# Fitting a minibinder to a basic patch on a helix-turn-helix protein

A surface rich in lysine and arginine poses a chemical problem: its charged groups are comfortable in water, and a binder must compensate for any water it displaces. This site, on a helix-turn-helix domain-containing protein from Rhodobacterales, mixes such side chains with serines and small hydrophobic patches. The binder was a helical miniprotein of 93 residues. Structures and outcomes alike were computed, not measured, with each effect reflecting how a predicted interface was rated.

Target sequence: MNKPANTDRARPFLDIAERIQWHRQIVGLTQKQYAQSILTKRSAFSLWEAGTHRLSLNGALAIHRKYGLTLDFLYLGDSDALPMTLRNAWLEDHPAYPVRAIQPDEIKHGGGDSRS

Starting binder: SEEIRKKIRKLAKETLEVAKKALEKYKGTEAEQSIKHLIEFLEWILNYPPFMGGLEELEYVINILEEIVEEGVDELKPYLEKVEKLYEEVKAQ

Computed backbone of the complex, before any changes:
């Protein structure tokens, strides 16, 4: 079961957005508080969480430095390298979407790359 | 509901017009990027149906507008207040 959310033209980065939103809910912060905690403009953070704009590299690094989320989790959904507590929390909340060794056919691109 | 969707679209159109004028006035200031983000998101709202029931879209608009007003763009403060009022209306349902 593969949801092609990242091909949705309305919200092309929904998969990234859902992981960001999940983590914000885990830490119990509003969008304002979360953006402040990673020293990022609130307007940029809002667009990332809406899934209309791709998380910037600087934003991903800021989240990583503050909270330890890995770049491959944020961009690709691969939870294997997350710190154990975060990985367990993610998998408990998302049992229907395990991260797998990359492939397939879908790797084709896009942005794909989806070594999802 | 459809009535809420119409209210959101109307307010988004009104806010977008003011934001476009503000963009020209505040070019080169720290507010420029925030105003661009607001315009992009309002245009997204107008081009697509609300995927989240309207409440989260309004929350995002509030967050962006709060930053814009804090950056000194007073022309958008009445619209922040209007969006906050609509947010509370939607939340109460």
């Amino acid at each position: 079961m593969n949801k092609p959310a990242n091909t949705d033209r309305a919200r092309p980065f929904l998969d990234i957005a859902e992981r960001i939103q999940w983590h914000r809910q885990i830490v119990g912060l509003t969008q304002k508080q979360y953006a402040q905690s990673i020293l990022t403009k609130r307007s940029a953070f809002s667009l990332w969480e809406a899934g209309t704009h791709r998380l910037s590299l600087n934003g991903a690094l800021a989240i990583h430095r503050k909270y330890g989320l890995t770049l491959d989790f944020l961009y690709l959904g691969d939870s294997d390298a997350l710190p154990m507590t975060l990985r367990n929390a993610w998998l408990e909340d998302h049992p229907a979407y395990p991260v797998r060794a990359i492939q397939p056919d879908e790797i084709k691109h896009g942005g794909g790359d989806s070594r999802s | 509901s459809e009535e809420i969707r119409k209210k959101i679209r109307k307010l988004a159109k009104e806010t977008l017009e003011v934001a476009k004028k503000a963009l020209e006035k505040y070019k080169g200031t720290e507010a420029e990027q925030s105003i661009k983000h607001l315009i992009e998101f309002l245009e997204w709202i107008l081009n697509y149906p609300p995927f989240m029931g309207g409440l989260e879209e309004l929350e995002y608009v509030i967050n962006i507008l709060e930053e814009i007003v804090e950056e000194g763009v007073d022309e958008l403060k009445p619209y922040l207040e209007k969006v906050e009022k609509l947010y509370e209306e939607v939340k109460a349902q």

The binder's helix 2 ran from the target's K41 across L47 to A10, while helix 3 faced the stretch from K41 to A50. Every substitution below was in the binder and was compared with the working design, the best one up to that point.

## Step 1: E67K

E67, in helix 3, lay against the target's K41 and R42 and hydrogen-bonded to the backbone of R42 and S43 and to the S43 side chain. Reversing its charge brought a large predicted loss, and no reliable pose emerged. Lysine cannot accept hydrogen bonds as a carboxylate does, and its basic neighbours probably repelled it.

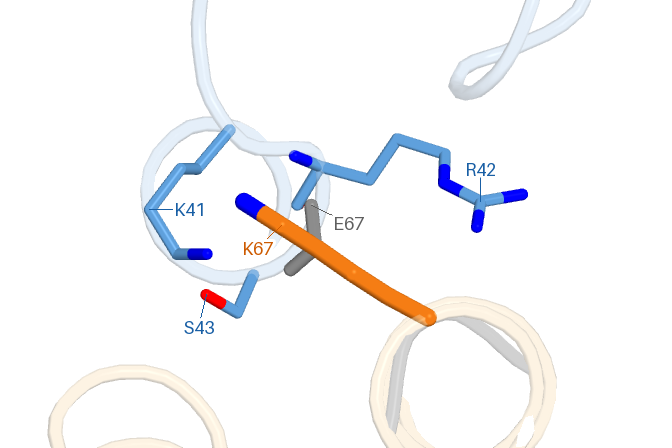
E67K overlaid on the earlier pose, with the old side chain gray, the new one orange and the target's K41, R42 and S43 blue. Dashes in these pictures mark polar contacts in a single prediction; the text follows the consensus of the predictions, so the two can differ.

## Step 2: Q33K and E70Y

Q33, in helix 2, only grazed the target's K41, while E70, in helix 3, formed a salt bridge with its R42. The variant ranked far lower and could not be placed with confidence. Both substitutions made the binder more positive beside basic residues, so either could have been responsible.

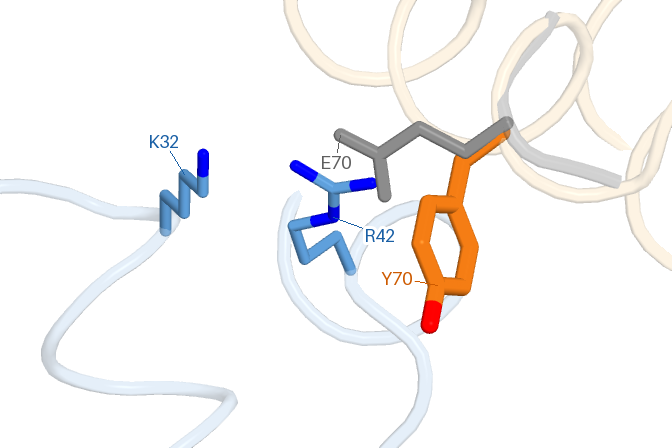
E70Y overlaid on the earlier pose, near the target's K32 and R42.

## Step 3: F41H and Y48F

F41, in helix 2, rested on the target's L47 and A50, and Y48, in the following loop, on its A10. Together the substitutions were predicted to diminish binding. F48 still met A10, but H41 reached only L47. A smaller, more polar ring may have suited that hydrophobic patch less well, though the missing tyrosine hydroxyl could also have mattered.

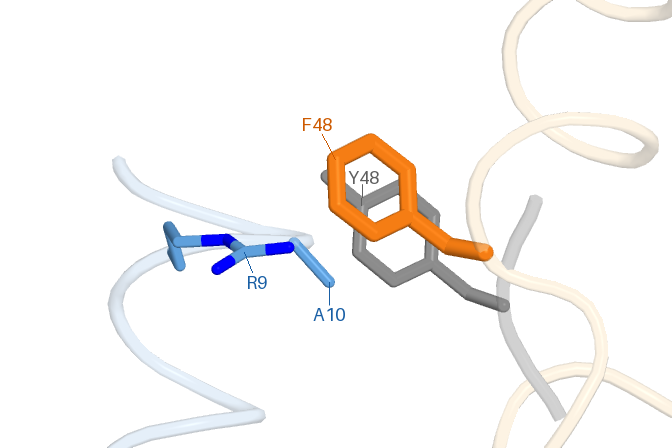
Y48F beside the target's R9 and A10.

## Step 4: E70W

Here the glutamate paired with the target's R42 was replaced on its own. The variant came out far behind in the prediction, with no dependable pose. An aromatic ring can stack against arginine, but as with the earlier tyrosine, it apparently could not stand in for the charge.

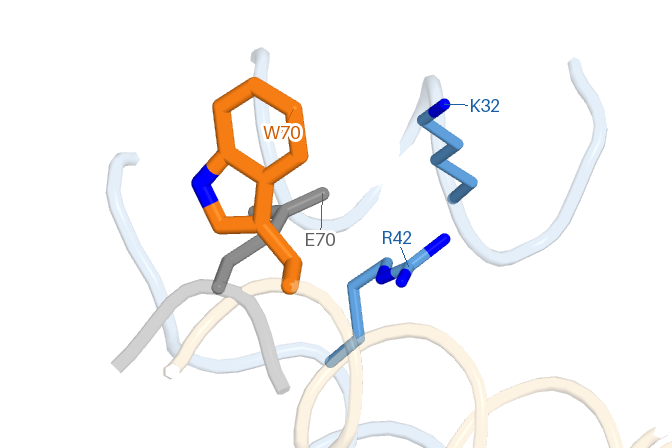
E70W near the target's K32 and R42.

## Step 5: H37L

H37, in helix 2, hydrogen-bonded to the target's S43 and packed against S43, A44 and L47. Predicted binding was essentially unchanged, and histidine stayed. Leucine kept the packing without the hydrogen bond. The binder's I64 shifted its contact from the target's S46 to L47, and its F41 lost A50. Filling this space seemed to matter more than the polar bond.

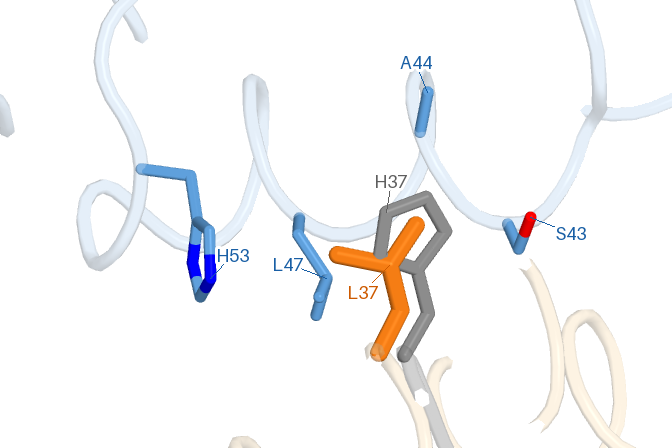
H37L among the target's S43, A44, L47 and H53.

## Step 6: E67Q

This substitution kept the shape of the glutamate bonded to the target's R42 and S43 but removed its charge. Predicted binding was reduced, though less than with lysine. Q67 still touched K41 and bonded to the R42 backbone, but lost its bonds to S43. A new bond from the binder's E30 backbone to K41 did not make up the difference. The position appeared to need a full carboxylate.

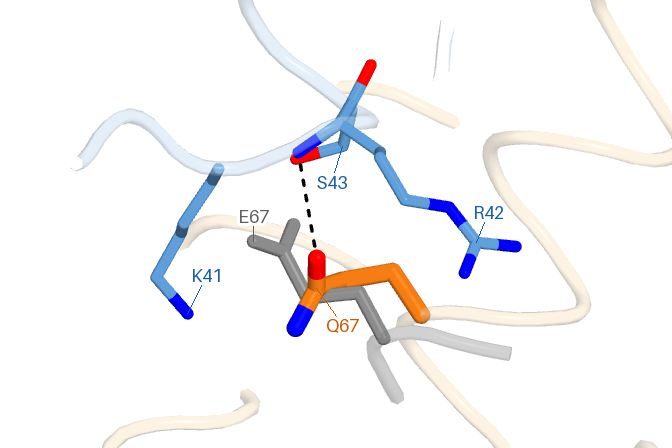
E67Q beside the target's K41, R42 and S43.

## Step 7: N63R and E70L

N63, in helix 3, packed against the target's R42 and hydrogen-bonded to its backbone and to S46, while E70 paired with R42. The result was a large predicted loss, with no trustworthy pose. Removing E70 might have sufficed, given step 4, and an arginine facing R42 plausibly added repulsion.

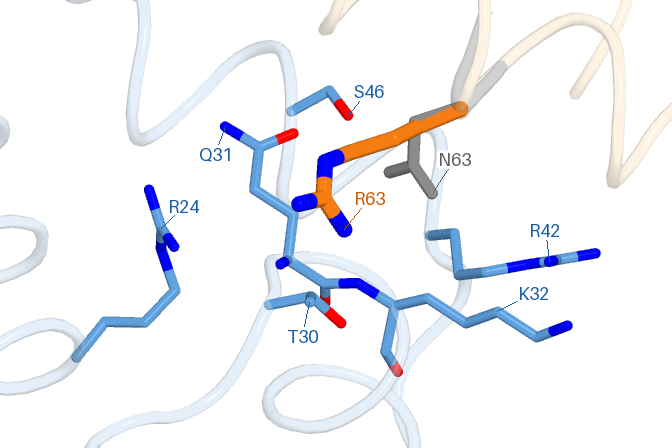
N63R overlaid on the earlier pose, near target residues including Q31, K32, R42 and S46.

## Step 8: S34F and I64R

S34, in helix 2, hydrogen-bonded to the target's K41, and I64, in helix 3, sat against its S43 and S46. This pair ranked far lower, and the binder's placement became uncertain. Both new side chains were larger and one was positive, so crowding and repulsion were likely but inseparable causes.

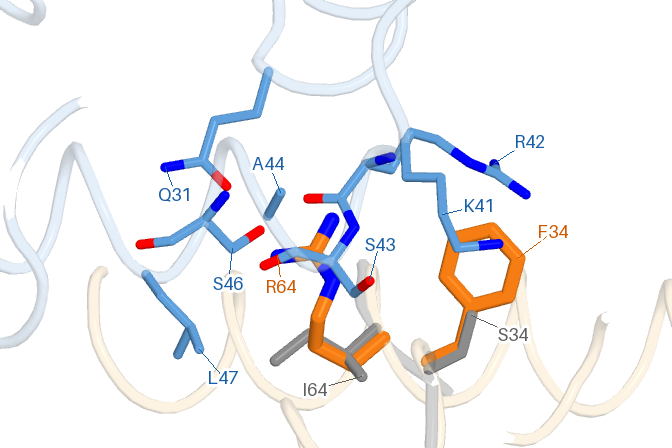
I64R and S34F overlaid on the earlier pose, around target residues including K41, S43, S46 and L47.

## Step 9: F41I, N63W and E66S

F41 covered the target's L47 and A50, N63 bonded to its R42 and S46, and E66, in helix 3, made another salt bridge to R42. Predicted binding was sharply reduced, and no convincing complex formed. Stripping polar partners from R42 may have been costly, but no single substitution could be blamed.

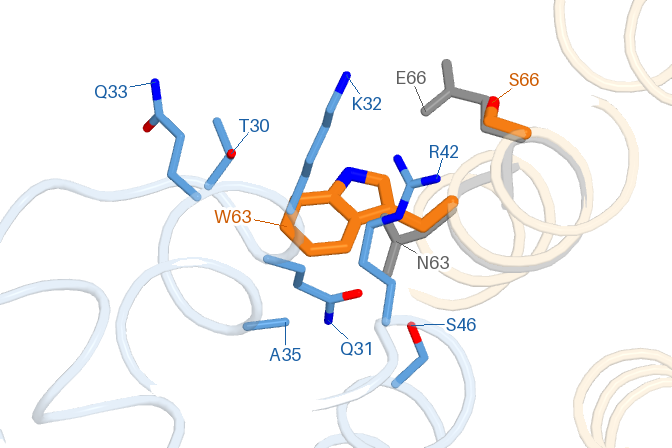
N63W and E66S overlaid on the earlier pose, near target residues including Q31, K32, R42 and S46.

## Step 10: Y60H

Y60, in helix 3, lay across the target's Q31, S46, E49 and A50. Histidine gave a predicted gain and entered the working design. It gave up Q31, kept E49 and A50, and hydrogen-bonded to the S46 backbone, while the binder's F51 picked up the target's T7. The shorter ring probably brought a polar nitrogen within good reach of that backbone.

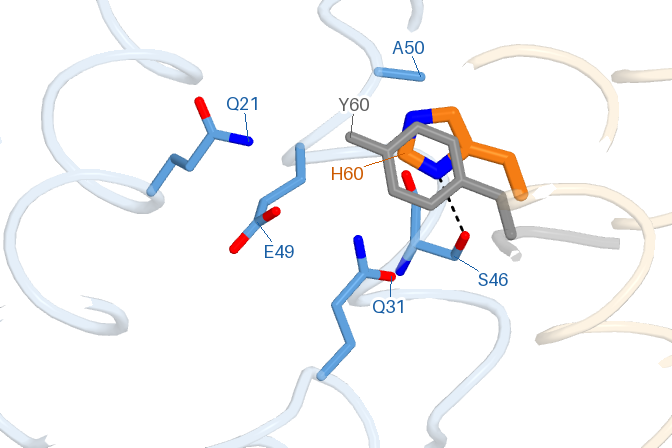
Y60H among the target's Q21, Q31, S46, E49 and A50.

## Step 11: F41D, Y48E and E67Q

F41 packed on the target's L47, Y48 on its P4 and A10, and E67 bonded to its R42 and S43. The combination fell far behind in the prediction, without a reliable pose. E67Q had already been unfavourable alone, and carboxylates facing nonpolar patches probably compounded the loss, despite the site's positive charge.

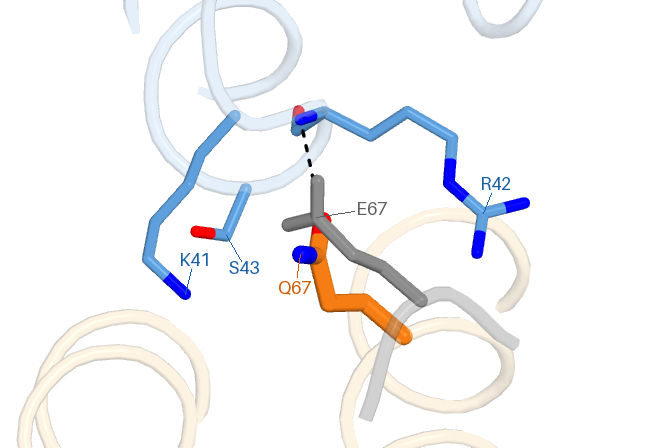
E67Q beside the target's K41, R42 and S43.

## Step 12: H37N and W44F

H37 contacted the target's S43, A44 and L47. W44, also in helix 2, hydrogen-bonded to the target's A10 backbone and packed on A10, R11 and T52. The variant ranked lower. N37 kept the S43 bond but lost A44, and F44, lacking the indole NH, lost the backbone bond along with R11. The binder's F51 and M52 also let go of the target's T7 and R11, respectively. Either smaller side chain could have loosened the fit.

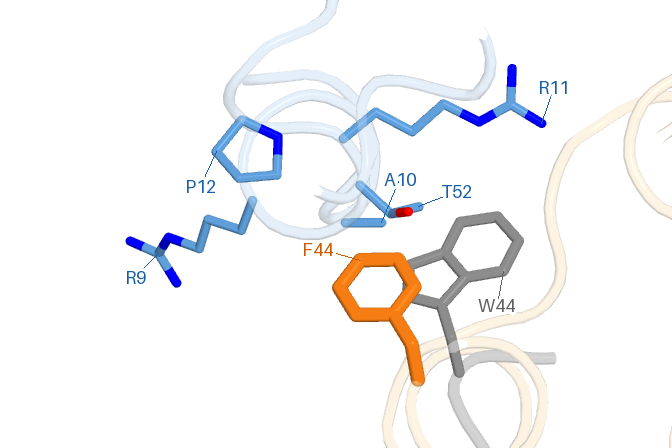
W44F near target residues including A10, R11 and T52.

## Step 13: Q33S and S34R

Both binder residues met the target's K41, Q33 by packing and S34 by a hydrogen bond. These substitutions were predicted to diminish binding greatly and left the pose unresolved. Arginine beside lysine was a plausible cause, and as in step 8, a bulky residue had displaced the serine, although never on its own.

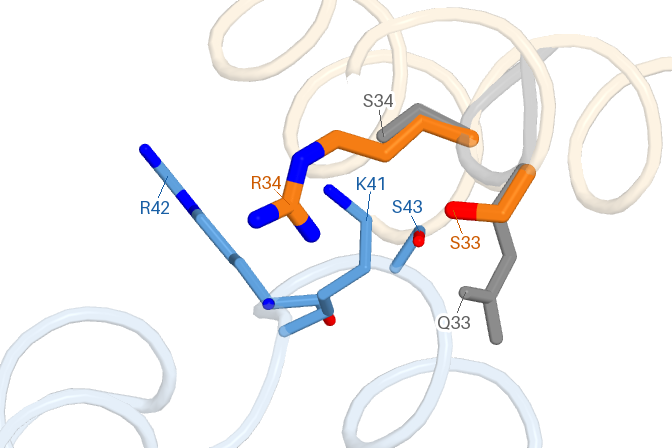
S34R and Q33S overlaid on the earlier pose, beside the target's K41, R42 and S43.

## Step 14: Q33E, F51Q and E84K

Q33 leaned on the target's K41, the loop residue F51 touched its T7 and A10, and E84, in helix 4, had no lasting contact. Predicted binding was improved, and all three were carried forward. E33 still packed on K41, while neither Q51 nor K84 held a steady contact. The binder's F41 gained the target's T52, and its M52 lost R11. Extra negative charge near K41 may have helped, but the contacts did not clearly explain the gain.

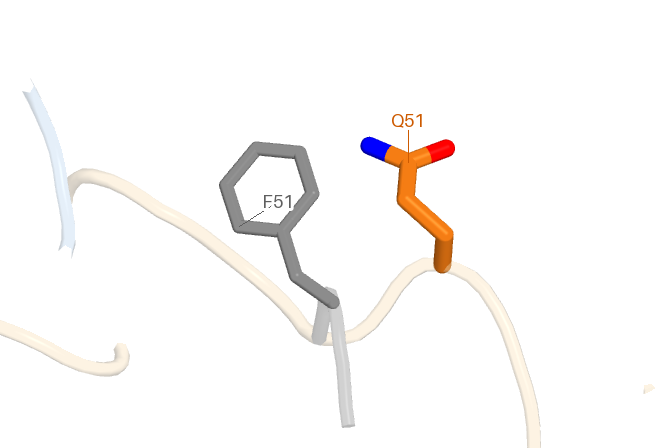
F51Q with the old binder overlaid on the new pose and no target residue near enough to draw.

## Step 15: W44Y, N63Y and E67W

W44 bonded to the target's A10 backbone, N63 now touched its Q31 and bonded to R42, and E67 held R42 and S43. A large predicted loss followed, with no credible pose. Losing the E67 carboxylate fitted the earlier results there, though the other substitutions may have contributed.

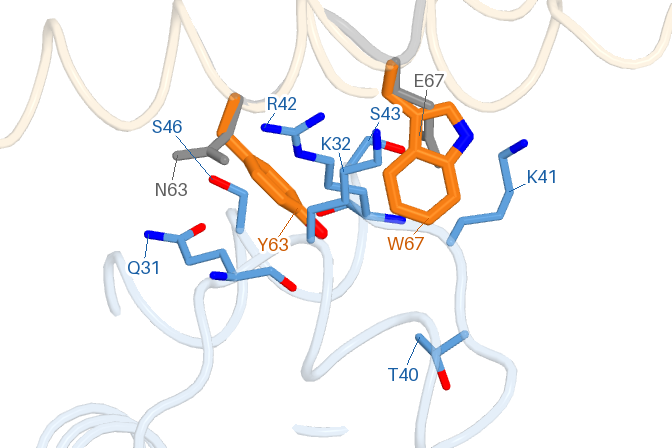
N63Y and E67W overlaid on the earlier pose, near target residues including Q31, K41, R42 and S43.

## Step 16: G54A and E59D

Both positions lay in helix 3, where G54 had no persistent target contact and E59 merely brushed the target's Q31. The pair came out ahead in the prediction and was kept. Neither new residue added contacts, but the binder's Q51 now packed on the target's A10 and R11 and bonded to R11 through its own backbone, while F41 lost T52. Alanine favours helices more than glycine does and may have steadied the adjoining loop, though its effect was not isolated.

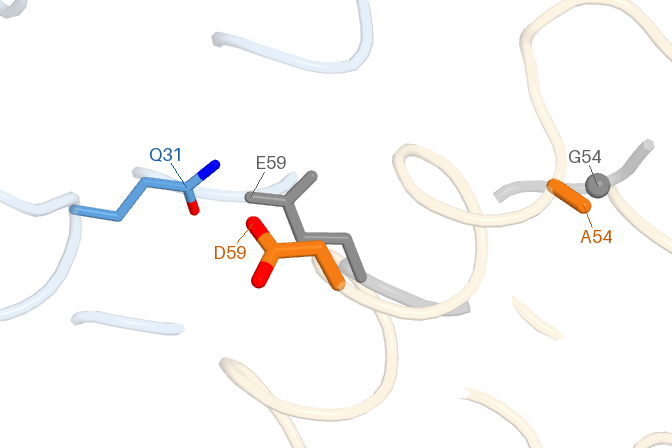
E59D and G54A with the target's Q31.

## What this target wants

The best design carried Q33E, F51Q, G54A, E59D, Y60H and E84K. It ranked far higher than the start and had a confidently predicted interface.

Final binder: SEEIRKKIRKLAKETLEVAKKALEKYKGTEAEESIKHLIEFLEWILNYPPQMGALEELDHVINILEEIVEEGVDELKPYLEKVKKLYEEVKAQ

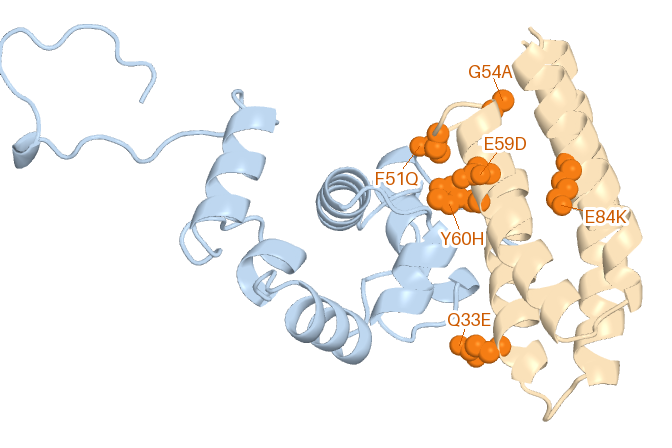
The final complex, with the target pale blue, the binder pale orange and side chains that differ from the start as orange spheres.

The predictions favoured acidic partners for the target's basic patch. The clearest cases were the binder's E67, bonded to the target's R42 and S43, and E70, which began on R42 and ended paired with K32. The binder's E66, E71 and E56 formed salt bridges with R42, K41 and R11, respectively, but were not tested individually.

Around the target's S46, the predictions preferred histidine to tyrosine at binder position 60, while position 37 accepted histidine or leucine against A44 and L47. Evidence from combined substitutions also supported keeping the binder's small polar S34 and N63, hydrophobic F41 and I64 over the target's L47, and W44 and Y48 against its A10, with the indole bonded to the backbone.

The predictions argued against removing the carboxylates at 67 and 70. Less directly, they disfavoured positive charge facing the target's K41 and R42, bulky side chains at binder positions 34 and 63, and acids on the hydrophobic patches.